Designing an antibody against a Gimesia helix-turn-helix domain protein

The target, a helix-turn-helix domain protein from Gimesia: MTKSTGQIEPQTLYSLEEFKQVSGMGNWALRQARKAGLKMLKVGNRKFVKGQAFINFLDSQNANNPQA

The starting antibody Fv, with heavy-chain and light-chain variable domains: VH: EVQLVESGGGLVKPGGSLKLSCAASGFTFSSYDMSWVRQSPEKRLEWVAEVEGGSGTAYYPDTLTGRFTISRDNAKNTLYLEMTSLRSEDTAMYYCASETLTRSYWGQGTLVTVSA VL: DIVMTQSPSSLAVSVGEKVTMSCRSSQSLYNKSWKLFFLAWFQQKPGQSPKMLIYWGSNRASGVPDRFTGSGSGTDFTLTISSVQAEDLAVYYCKQFFNGYTFGGGTKLEIK

Predicted complex (target, then binder):
Amino acid sequence: MTKSTGQIEPQTLYSLEEFKQVSGMGNWALRQARKAGLKMLKVGNRKFVKGQAFINFLDSQNANNPQA
Amino acid sequence: EVQLVESGGGLVKPGGSLKLSCAASGFTFSSYDMSWVRQSPEKRLEWVAEVEGGSGTAYYPDTLTGRFTISRDNAKNTLYLEMTSLRSEDTAMYYCASETLTRSYWGQGTLVTVSA
Amino acid sequence: DIVMTQSPSSLAVSVGEKVTMSCRSSQSLYNKSWKLFFLAWFQQKPGQSPKMLIYWGSNRASGVPDRFTGSGSGTDFTLTISSVQAEDLAVYYCKQFFNGYTFGGGTKLEIK
Repeated sequence: MTKSTGQIEPQTLYSLEEFKQVSGMGNWALRQARKAGLKMLKVGNRKFVKGQAFINFLDSQNANNPQA
Repeated sequence: EVQLVESGGGLVKPGGSLKLSCAASGFTFSSYDMSWVRQSPEKRLEWVAEVEGGSGTAYYPDTLTGRFTISRDNAKNTLYLEMTSLRSEDTAMYYCASETLTRSYWGQGTLVTVSA
Repeated sequence: DIVMTQSPSSLAVSVGEKVTMSCRSSQSLYNKSWKLFFLAWFQQKPGQSPKMLIYWGSNRASGVPDRFTGSGSGTDFTLTISSVQAEDLAVYYCKQFFNGYTFGGGTKLEIK
């Protein structure tokens, strides 16, 4: 069964390439998210995103939504 | 208090060159991406360039290929835009900006006029 | 390139009236996984630089009054001012940040 894009596991540490695939975002959009507060981890020259950090980021962005 | 002050604008003939500066204060300059955005006399806004704080990677729209170079000097808290082969279409107010998706700070702009 | 088209180019209303203005993108600005629209609205009052009003399609920036509402779907976006005030005289721009940055042509709001 093919997993759908955008299914983020909170405890998983994603490489940037894995995160782009599961989130459905390209480099530019991910860069916009980082600028807006998405936390990333750097280990050596590689960058990672923890699934919980992405969930927290989305929650913070949606908390300012006037329709919520 | 965030402040962005542009300078270096002026009158230049077609084919000429100009280097704009933007002095930044009130925030950790090296931590933020910086942009140039211009506004034509007709009030159209156009993104011109952006440079990353950490890596120094520069980004440009396809429409402005090869004539403009953005750079930064983090030691001097200064953003630059070098413009070459200027045309009358480049006449605009040039704004220095520090933007996130949730807030933006813009300077007051520096006017560039390209006229024979 | 993503093209942004705004309408109308200008309008005039009286204080207290409701205003709507439109912004259309040449391709979808929506990401299904994030459920967010890569669209912002800016306000530029006379003699001032632009200021962000709305981000992610509908989120108000800090200090923006409740009368400003952003909405939309996919390629069609609307900025609404529920009860226009004198200080709302400005040009309003939409901006996409899905791929690069592109501004719309602006909607000029005048107060009668």

The site combines a helical stretch of the target, bearing Trp28, Arg31, Gln32 and Lys35, with a hydrophobic patch around Met25, Phe54, Phe57 and Leu58. Initially, heavy-chain carboxylates pair with the basic residues, light-chain aromatics cover the patch, and both chains meet Trp28. Residues are numbered sequentially along each chain, not by an antibody scheme.

All structures and effects described here come from computation, not from experiment. Each round is compared with the parent sequence, the best design up to that point.

Round 1. What happens when heavy-chain Asp33Pro in CDR-H1 is combined with heavy-chain Tyr59Asn in CDR-H2?

Result: The predicted effect is negative, and the parent stays. Asp33 forms a salt bridge with target Arg31 and lies against Lys35, while Tyr59 rests on target Trp28 and Arg31. Losing a charge and a ring could both hurt, but the mutant cannot be placed reliably and neither mutation can be singled out.

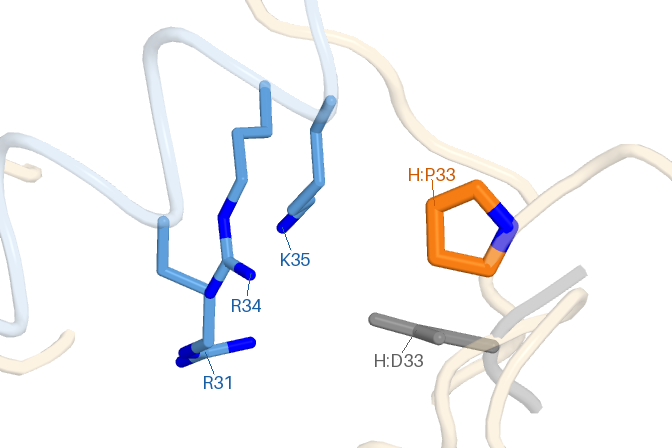
Heavy-chain Asp33Pro near target Arg31, Arg34 and Lys35, with the old side chain gray, the new one orange and target residues blue. In every panel, a dashed line is a polar contact in that particular model; some don't hold up in repeat predictions, and the text doesn't count them.

Round 2. How does heavy-chain Asp33Asn fare alongside light-chain Ser33Asp in CDR-L1?

Result: The pair underperforms in silico and is dropped. Asparagine lacks the charge for a salt bridge with target Arg31, and the serine being replaced hydrogen-bonds to the backbone of target Ser23. Either change might be responsible, and the mutant's binding mode is too uncertain to show new contacts.

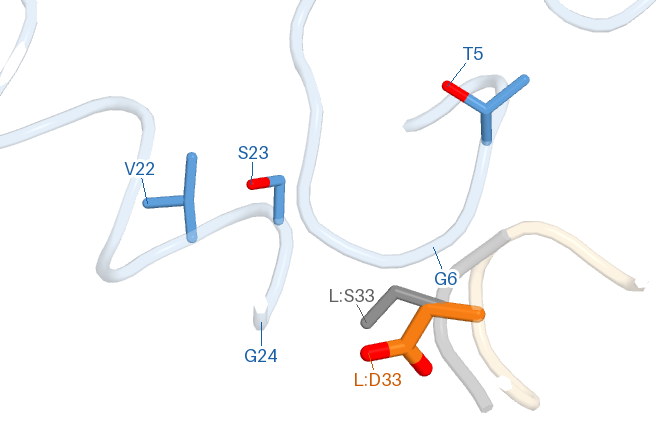
Light-chain Ser33Asp near target Val22, Ser23 and Gly24.

Round 3. What does light-chain Gly100Tyr do in CDR-L3?

Result: The prediction hardly moves, so glycine stays. Tyrosine keeps the backbone hydrogen bond to target Trp28 and adds packing against it, while heavy-chain Glu52 stops packing against target Arg31. There seems to be room for a ring, but no net reward.

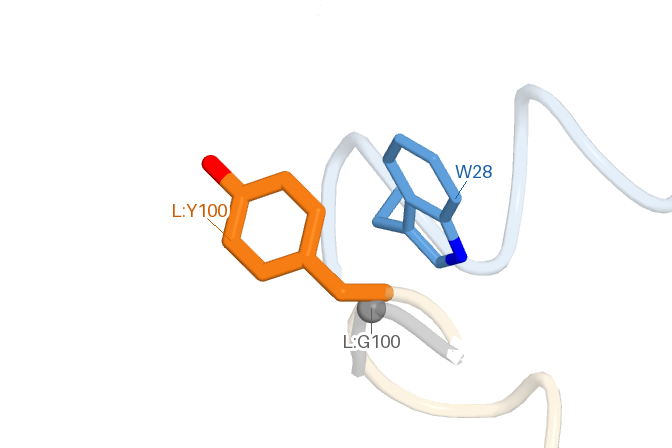
Light-chain Gly100Tyr beside target Trp28.

Round 4. What about light-chain Gly100Pro?

Result: The predicted effect is neutral, and the parent is kept. Proline, which has no backbone NH, trades the hydrogen bond for packing against target Trp28. Light-chain Phe97 also loses its backbone bond to Trp28, and heavy-chain Glu52 its packing against target Arg31. The new contact may offset these losses.

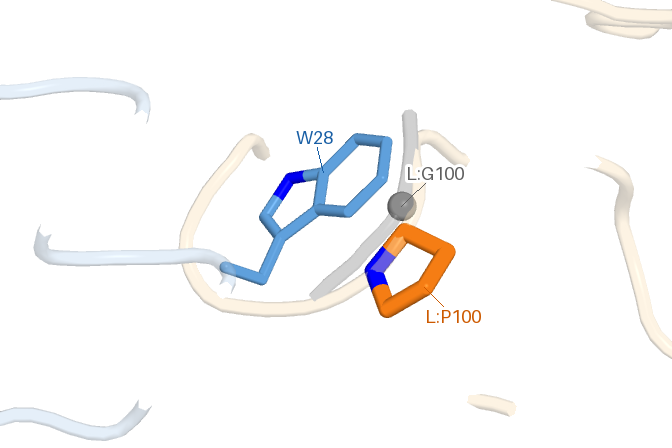
Light-chain Gly100Pro beside target Trp28.

Round 5. How do heavy-chain Tyr59Arg and light-chain Phe38Tyr in CDR-L1 perform together?

Result: They underperform in silico, and neither is kept. Arginine puts a positive charge where tyrosine meets target Trp28 and Arg31, and a hydroxyl is added to the ring that contacts target Met25 and Ala29. Charge repulsion or a buried polar group could be at fault, but no trustworthy model of the complex emerges.

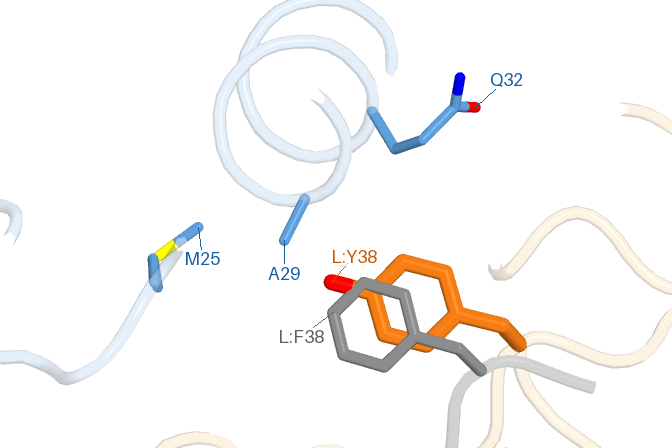
Light-chain Phe38Tyr near target Met25, Ala29 and Gln32.

Round 6. What follows from heavy-chain Leu101Met in CDR-H3?

Result: The mutant outperforms the parent in silico and replaces it. Leucine sits against target Gln32 and Ala36, whereas methionine only grazes Ala36, and heavy-chain Glu52 loses its packing against target Arg31. These contacts do not explain the gain.

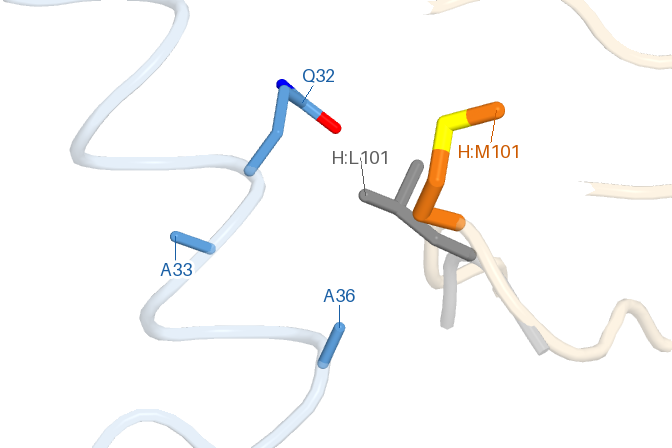
Heavy-chain Leu101Met near target Gln32, Ala33 and Ala36.

Round 7. What is the effect of light-chain Asn31Phe in CDR-L1?

Result: The predicted effect is positive, and Phe31 is carried forward. In the parent, asparagine hydrogen-bonds to the backbone of target Ser23 and Gly24. Phenylalanine instead lies against target Gly24, Met25 and Ala29, while light-chain Asn59 loses contact with target Asn64. Covering this nonpolar surface appears to be worth more than the hydrogen bonds.

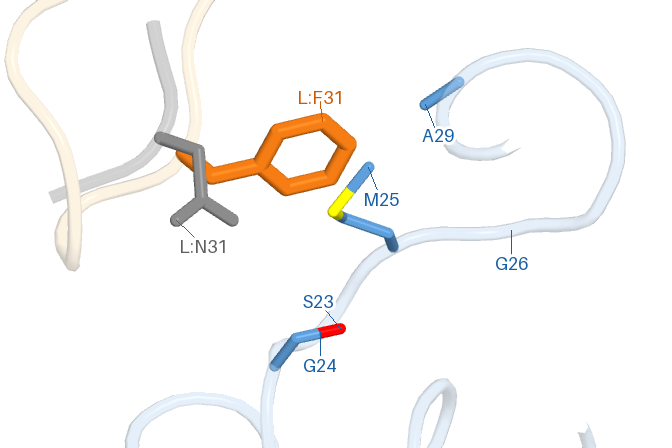
Light-chain Asn31Phe near target Ser23, Gly24, Met25 and Ala29.

Round 8. How does heavy-chain Glu52Asp in CDR-H2 compare?

Result: It is level with the parent in silico and is not adopted. Glutamate forms salt bridges with target Arg31 and Arg34, while the shorter aspartate reaches only Arg31. The Arg34 bridge therefore seems dispensable.

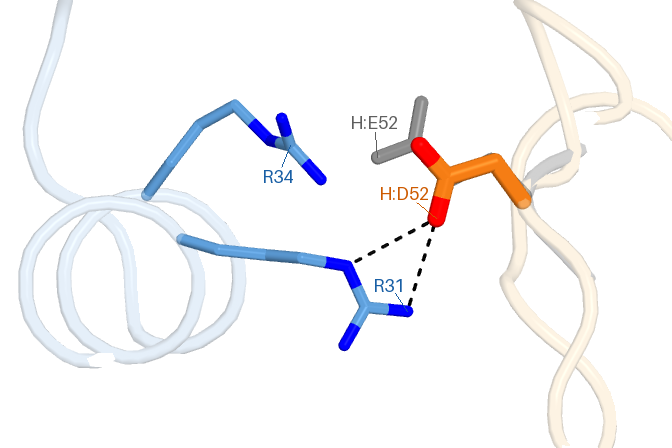
Heavy-chain Glu52Asp near target Arg31 and Arg34.

Round 9. What does light-chain Phe98Leu do in CDR-L3?

Result: Little changes in the prediction, and phenylalanine remains. It only brushes target Trp28, and leucine brushes Trp28 and Ala29. Nearby contacts reshuffle, with light-chain Phe38 moving from target Gln32 to Met25 and light-chain Phe31 leaving target Ala29. Such a glancing position probably contributes little with either side chain.

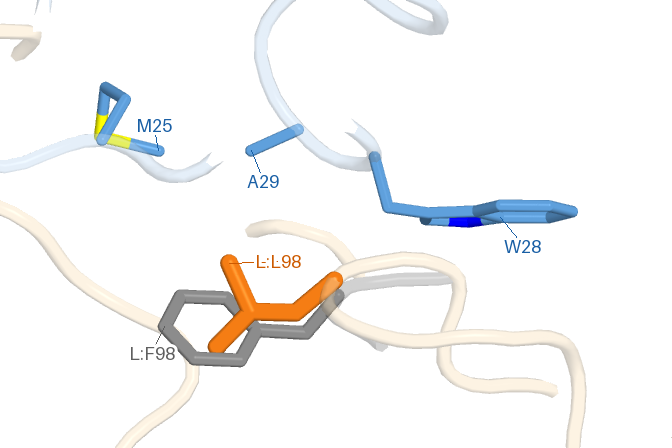
Light-chain Phe98Leu near target Met25, Trp28 and Ala29.

Round 10. What happens with heavy-chain Tyr59His?

Result: The predicted effect is negligible, so tyrosine stays. Histidine preserves the packing against target Trp28 and Arg31, although heavy-chain Glu52 loses its bridge to target Arg34. A smaller flat ring can apparently do the same job.

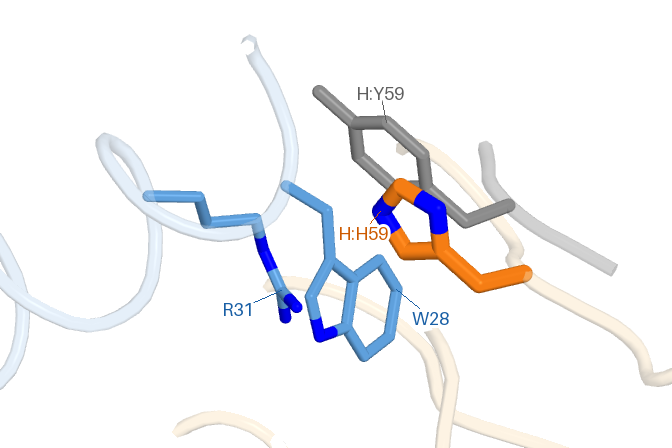
Heavy-chain Tyr59His beside target Trp28 and Arg31.

Round 11. How does light-chain Tyr30Pro in CDR-L1 fare with light-chain Asn59Thr in CDR-L2?

Result: The pair outperforms the parent in silico, and both are retained. Neither residue at position 30 contacts the target consistently, while threonine adds target Asn64 to the existing Asn65 contact. Light-chain Phe38 and Phe98 gain target Met25, and light-chain Trp56 takes over target Phe57 from light-chain Trp34. The contacts of light-chain Phe31 with target Ala29 and heavy-chain Glu52 with target Arg34 disappear. Proline may reshape its loop to suit the patch, but the credit cannot be divided.

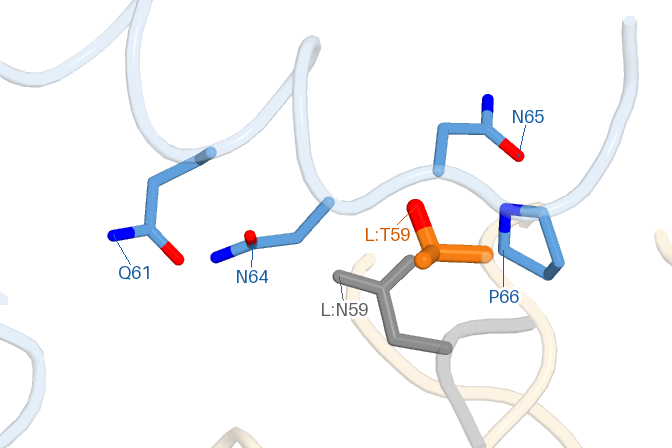
Light-chain Asn59Thr near target Gln61, Asn64, Asn65 and Pro66.

Round 12. What does heavy-chain Tyr59Thr do?

Result: The predicted effect is negative, and tyrosine is kept. Threonine still touches target Trp28 but no longer reaches Arg31. Heavy-chain Glu52 gains packing against that arginine, while light-chain Phe98 loses target Met25. Taken with the histidine result, this suggests that position 59 benefits from a ring spanning both Trp28 and Arg31.

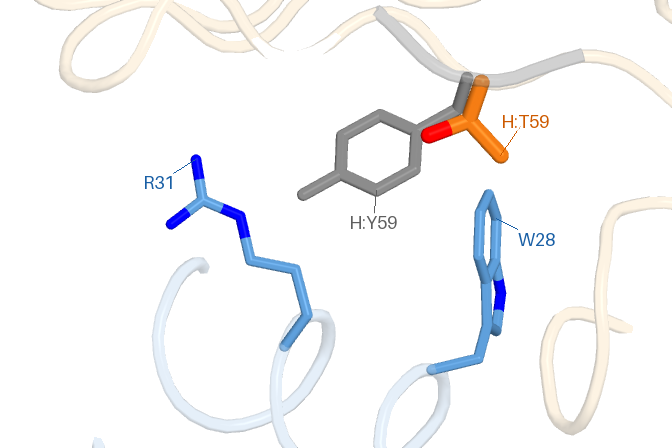
Heavy-chain Tyr59Thr beside target Trp28 and Arg31.

Round 13. What comes of light-chain Gly100Ser?

Result: The mutant matches the parent in silico and is set aside. The backbone hydrogen bond to target Trp28 persists, though light-chain Phe98 loses target Met25. As with tyrosine and proline, the side chain at this position seems to matter little.

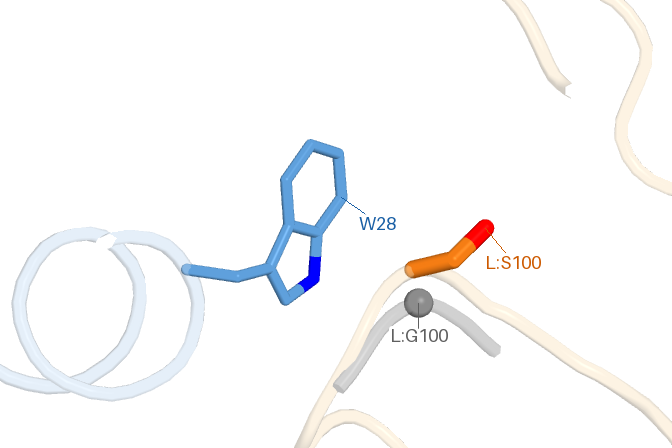
Light-chain Gly100Ser beside target Trp28.

Round 14. What is the effect of light-chain Ser58Gly in CDR-L2?

Result: No clear difference is predicted, and serine stays. It makes only faint contact with target Asn65, as glycine does with Asn65 and Pro66. Light-chain Leu36 picks up target Asn62 without evident benefit. This edge of the interface probably carries little weight.

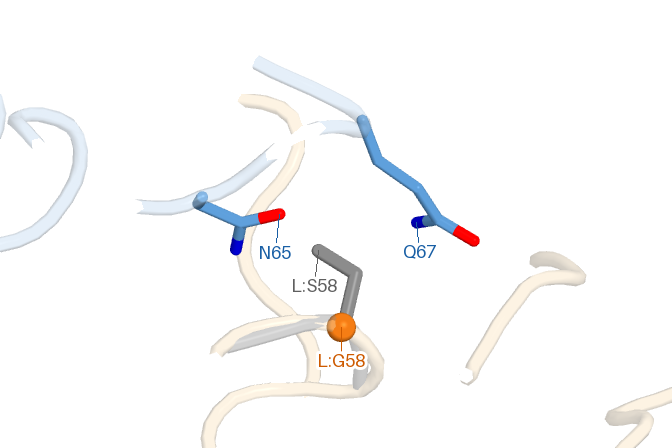
Light-chain Ser58Gly near target Asn65 and Gln67.

Round 15. How do light-chain Ser33Lys and Leu36Lys, both in CDR-L1, perform?

Result: The predicted effect is positive, and both enter the parent sequence. Ser33 has no stable contact in this parent, and Lys33 just reaches target Gly6. Lys36 keeps leucine's packing against target Leu58, plausibly through its hydrocarbon stem, but gives up Gln61. Light-chain Phe38 and Phe97 lose target Gln32, and light-chain Thr59 loses target Asn65. The contacts leave the improvement unexplained, and neither lysine is tested alone.

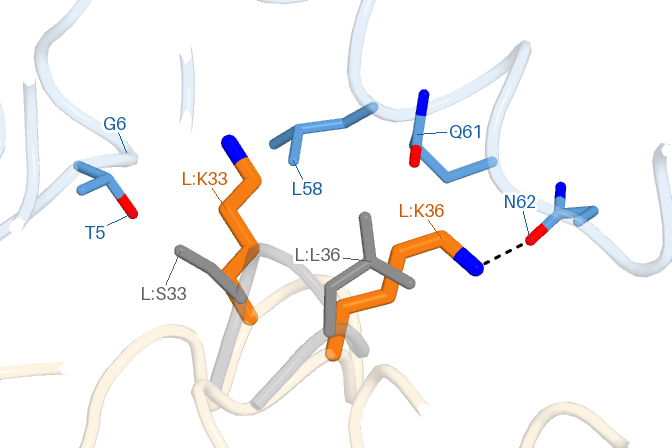
Light-chain Leu36Lys and Ser33Lys near target Thr5, Gly6, Leu58 and Gln61.

Round 16. What happens when heavy-chain Glu50Tyr in CDR-H2 is paired with light-chain Phe31Glu?

Result: The pair underperforms in silico by a wide margin and is discarded. Glu50 forms salt bridges with target Arg31 and Lys35, whereas tyrosine offers a hydrogen bond to Lys35 and packing against Trp28. Phe31, by now nestled against target Met25, Phe54 and Leu58, becomes a glutamate that scarcely reaches Thr5. The antibody shifts, and light-chain Lys36 and Trp56 leave target Leu58 and Phe57, while light-chain Lys32 gains backbone bonds to target Thr5 and Val22. Both the lost bridges and a charge facing the hydrophobic patch are plausible causes.

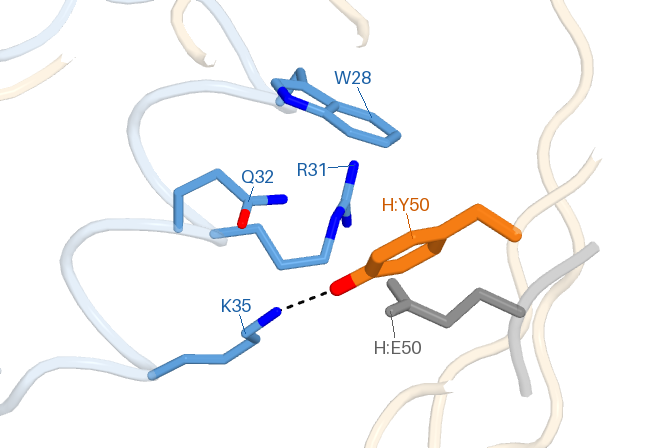
Heavy-chain Glu50Tyr near target Trp28, Arg31, Gln32 and Lys35.

Round 17. How does heavy-chain Glu52Asp fare in the current parent?

Result: Its predicted effect is again neutral, and glutamate stays. Both acids bridge to target Arg31, and light-chain Phe31 gains contact with target Ser23. Either side-chain length appears to serve.

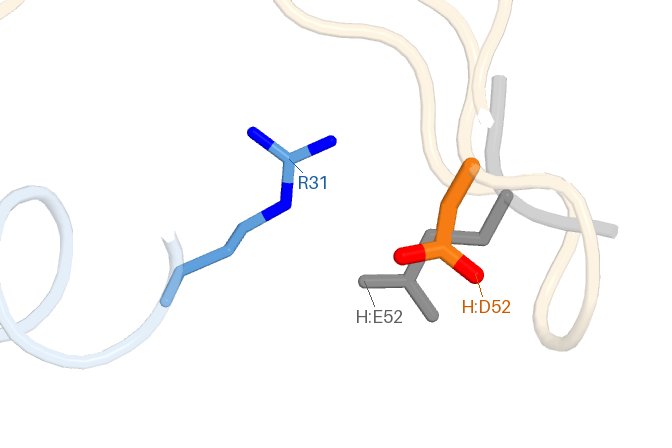
Heavy-chain Glu52Asp beside target Arg31.

The best design overall is the one from round 15, which far outperforms the start in silico and has a confidently predicted interface. It carries heavy-chain Leu101Met and light-chain Tyr30Pro, Asn31Phe, Ser33Lys, Leu36Lys and Asn59Thr.

Its sequence: VH: EVQLVESGGGLVKPGGSLKLSCAASGFTFSSYDMSWVRQSPEKRLEWVAEVEGGSGTAYYPDTLTGRFTISRDNAKNTLYLEMTSLRSEDTAMYYCASETMTRSYWGQGTLVTVSA VL: DIVMTQSPSSLAVSVGEKVTMSCRSSQSLPFKKWKKFFLAWFQQKPGQSPKMLIYWGSTRASGVPDRFTGSGSGTDFTLTISSVQAEDLAVYYCKQFFNGYTFGGGTKLEIK

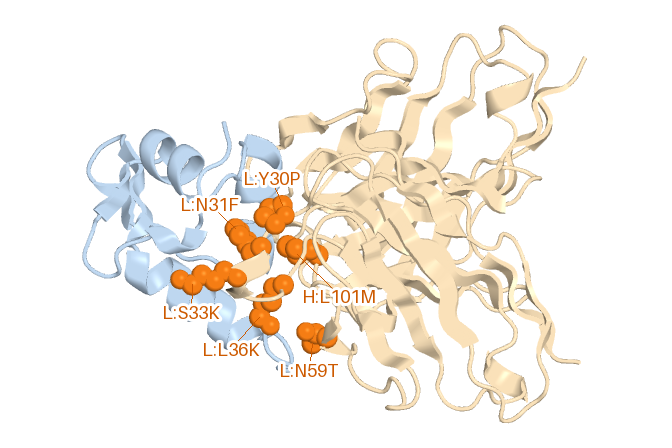
The whole final complex, with the target pale blue, the binder pale orange and side chains that differ from the start as orange spheres.

What does this target want from a binder? The predictions favor acids facing target Arg31 and Lys35, supplied by heavy-chain Asp33, Glu50 and either glutamate or aspartate at 52. They favor a ring, tyrosine or histidine, at heavy-chain 59 across target Trp28 and Arg31. Heavy-chain Trp47 and light-chain Tyr101 also flank Trp28, and Tyr101 hydrogen-bonds to target Gln32 and Lys35. The hydrophobic patch is covered by light-chain Phe31, Trp34, Phe38 and Trp56, with phenylalanine preferred to asparagine at 31. Methionine is preferred to leucine at heavy-chain 101, for unclear reasons, while light-chain 58, 98 and 100 tolerate the substitutions tried.

The predictions argue against replacing the ring at heavy-chain 59 with threonine. They also discourage removing the acid at heavy-chain 33 or 50, or putting one at light-chain 31, although that evidence comes only from paired mutations.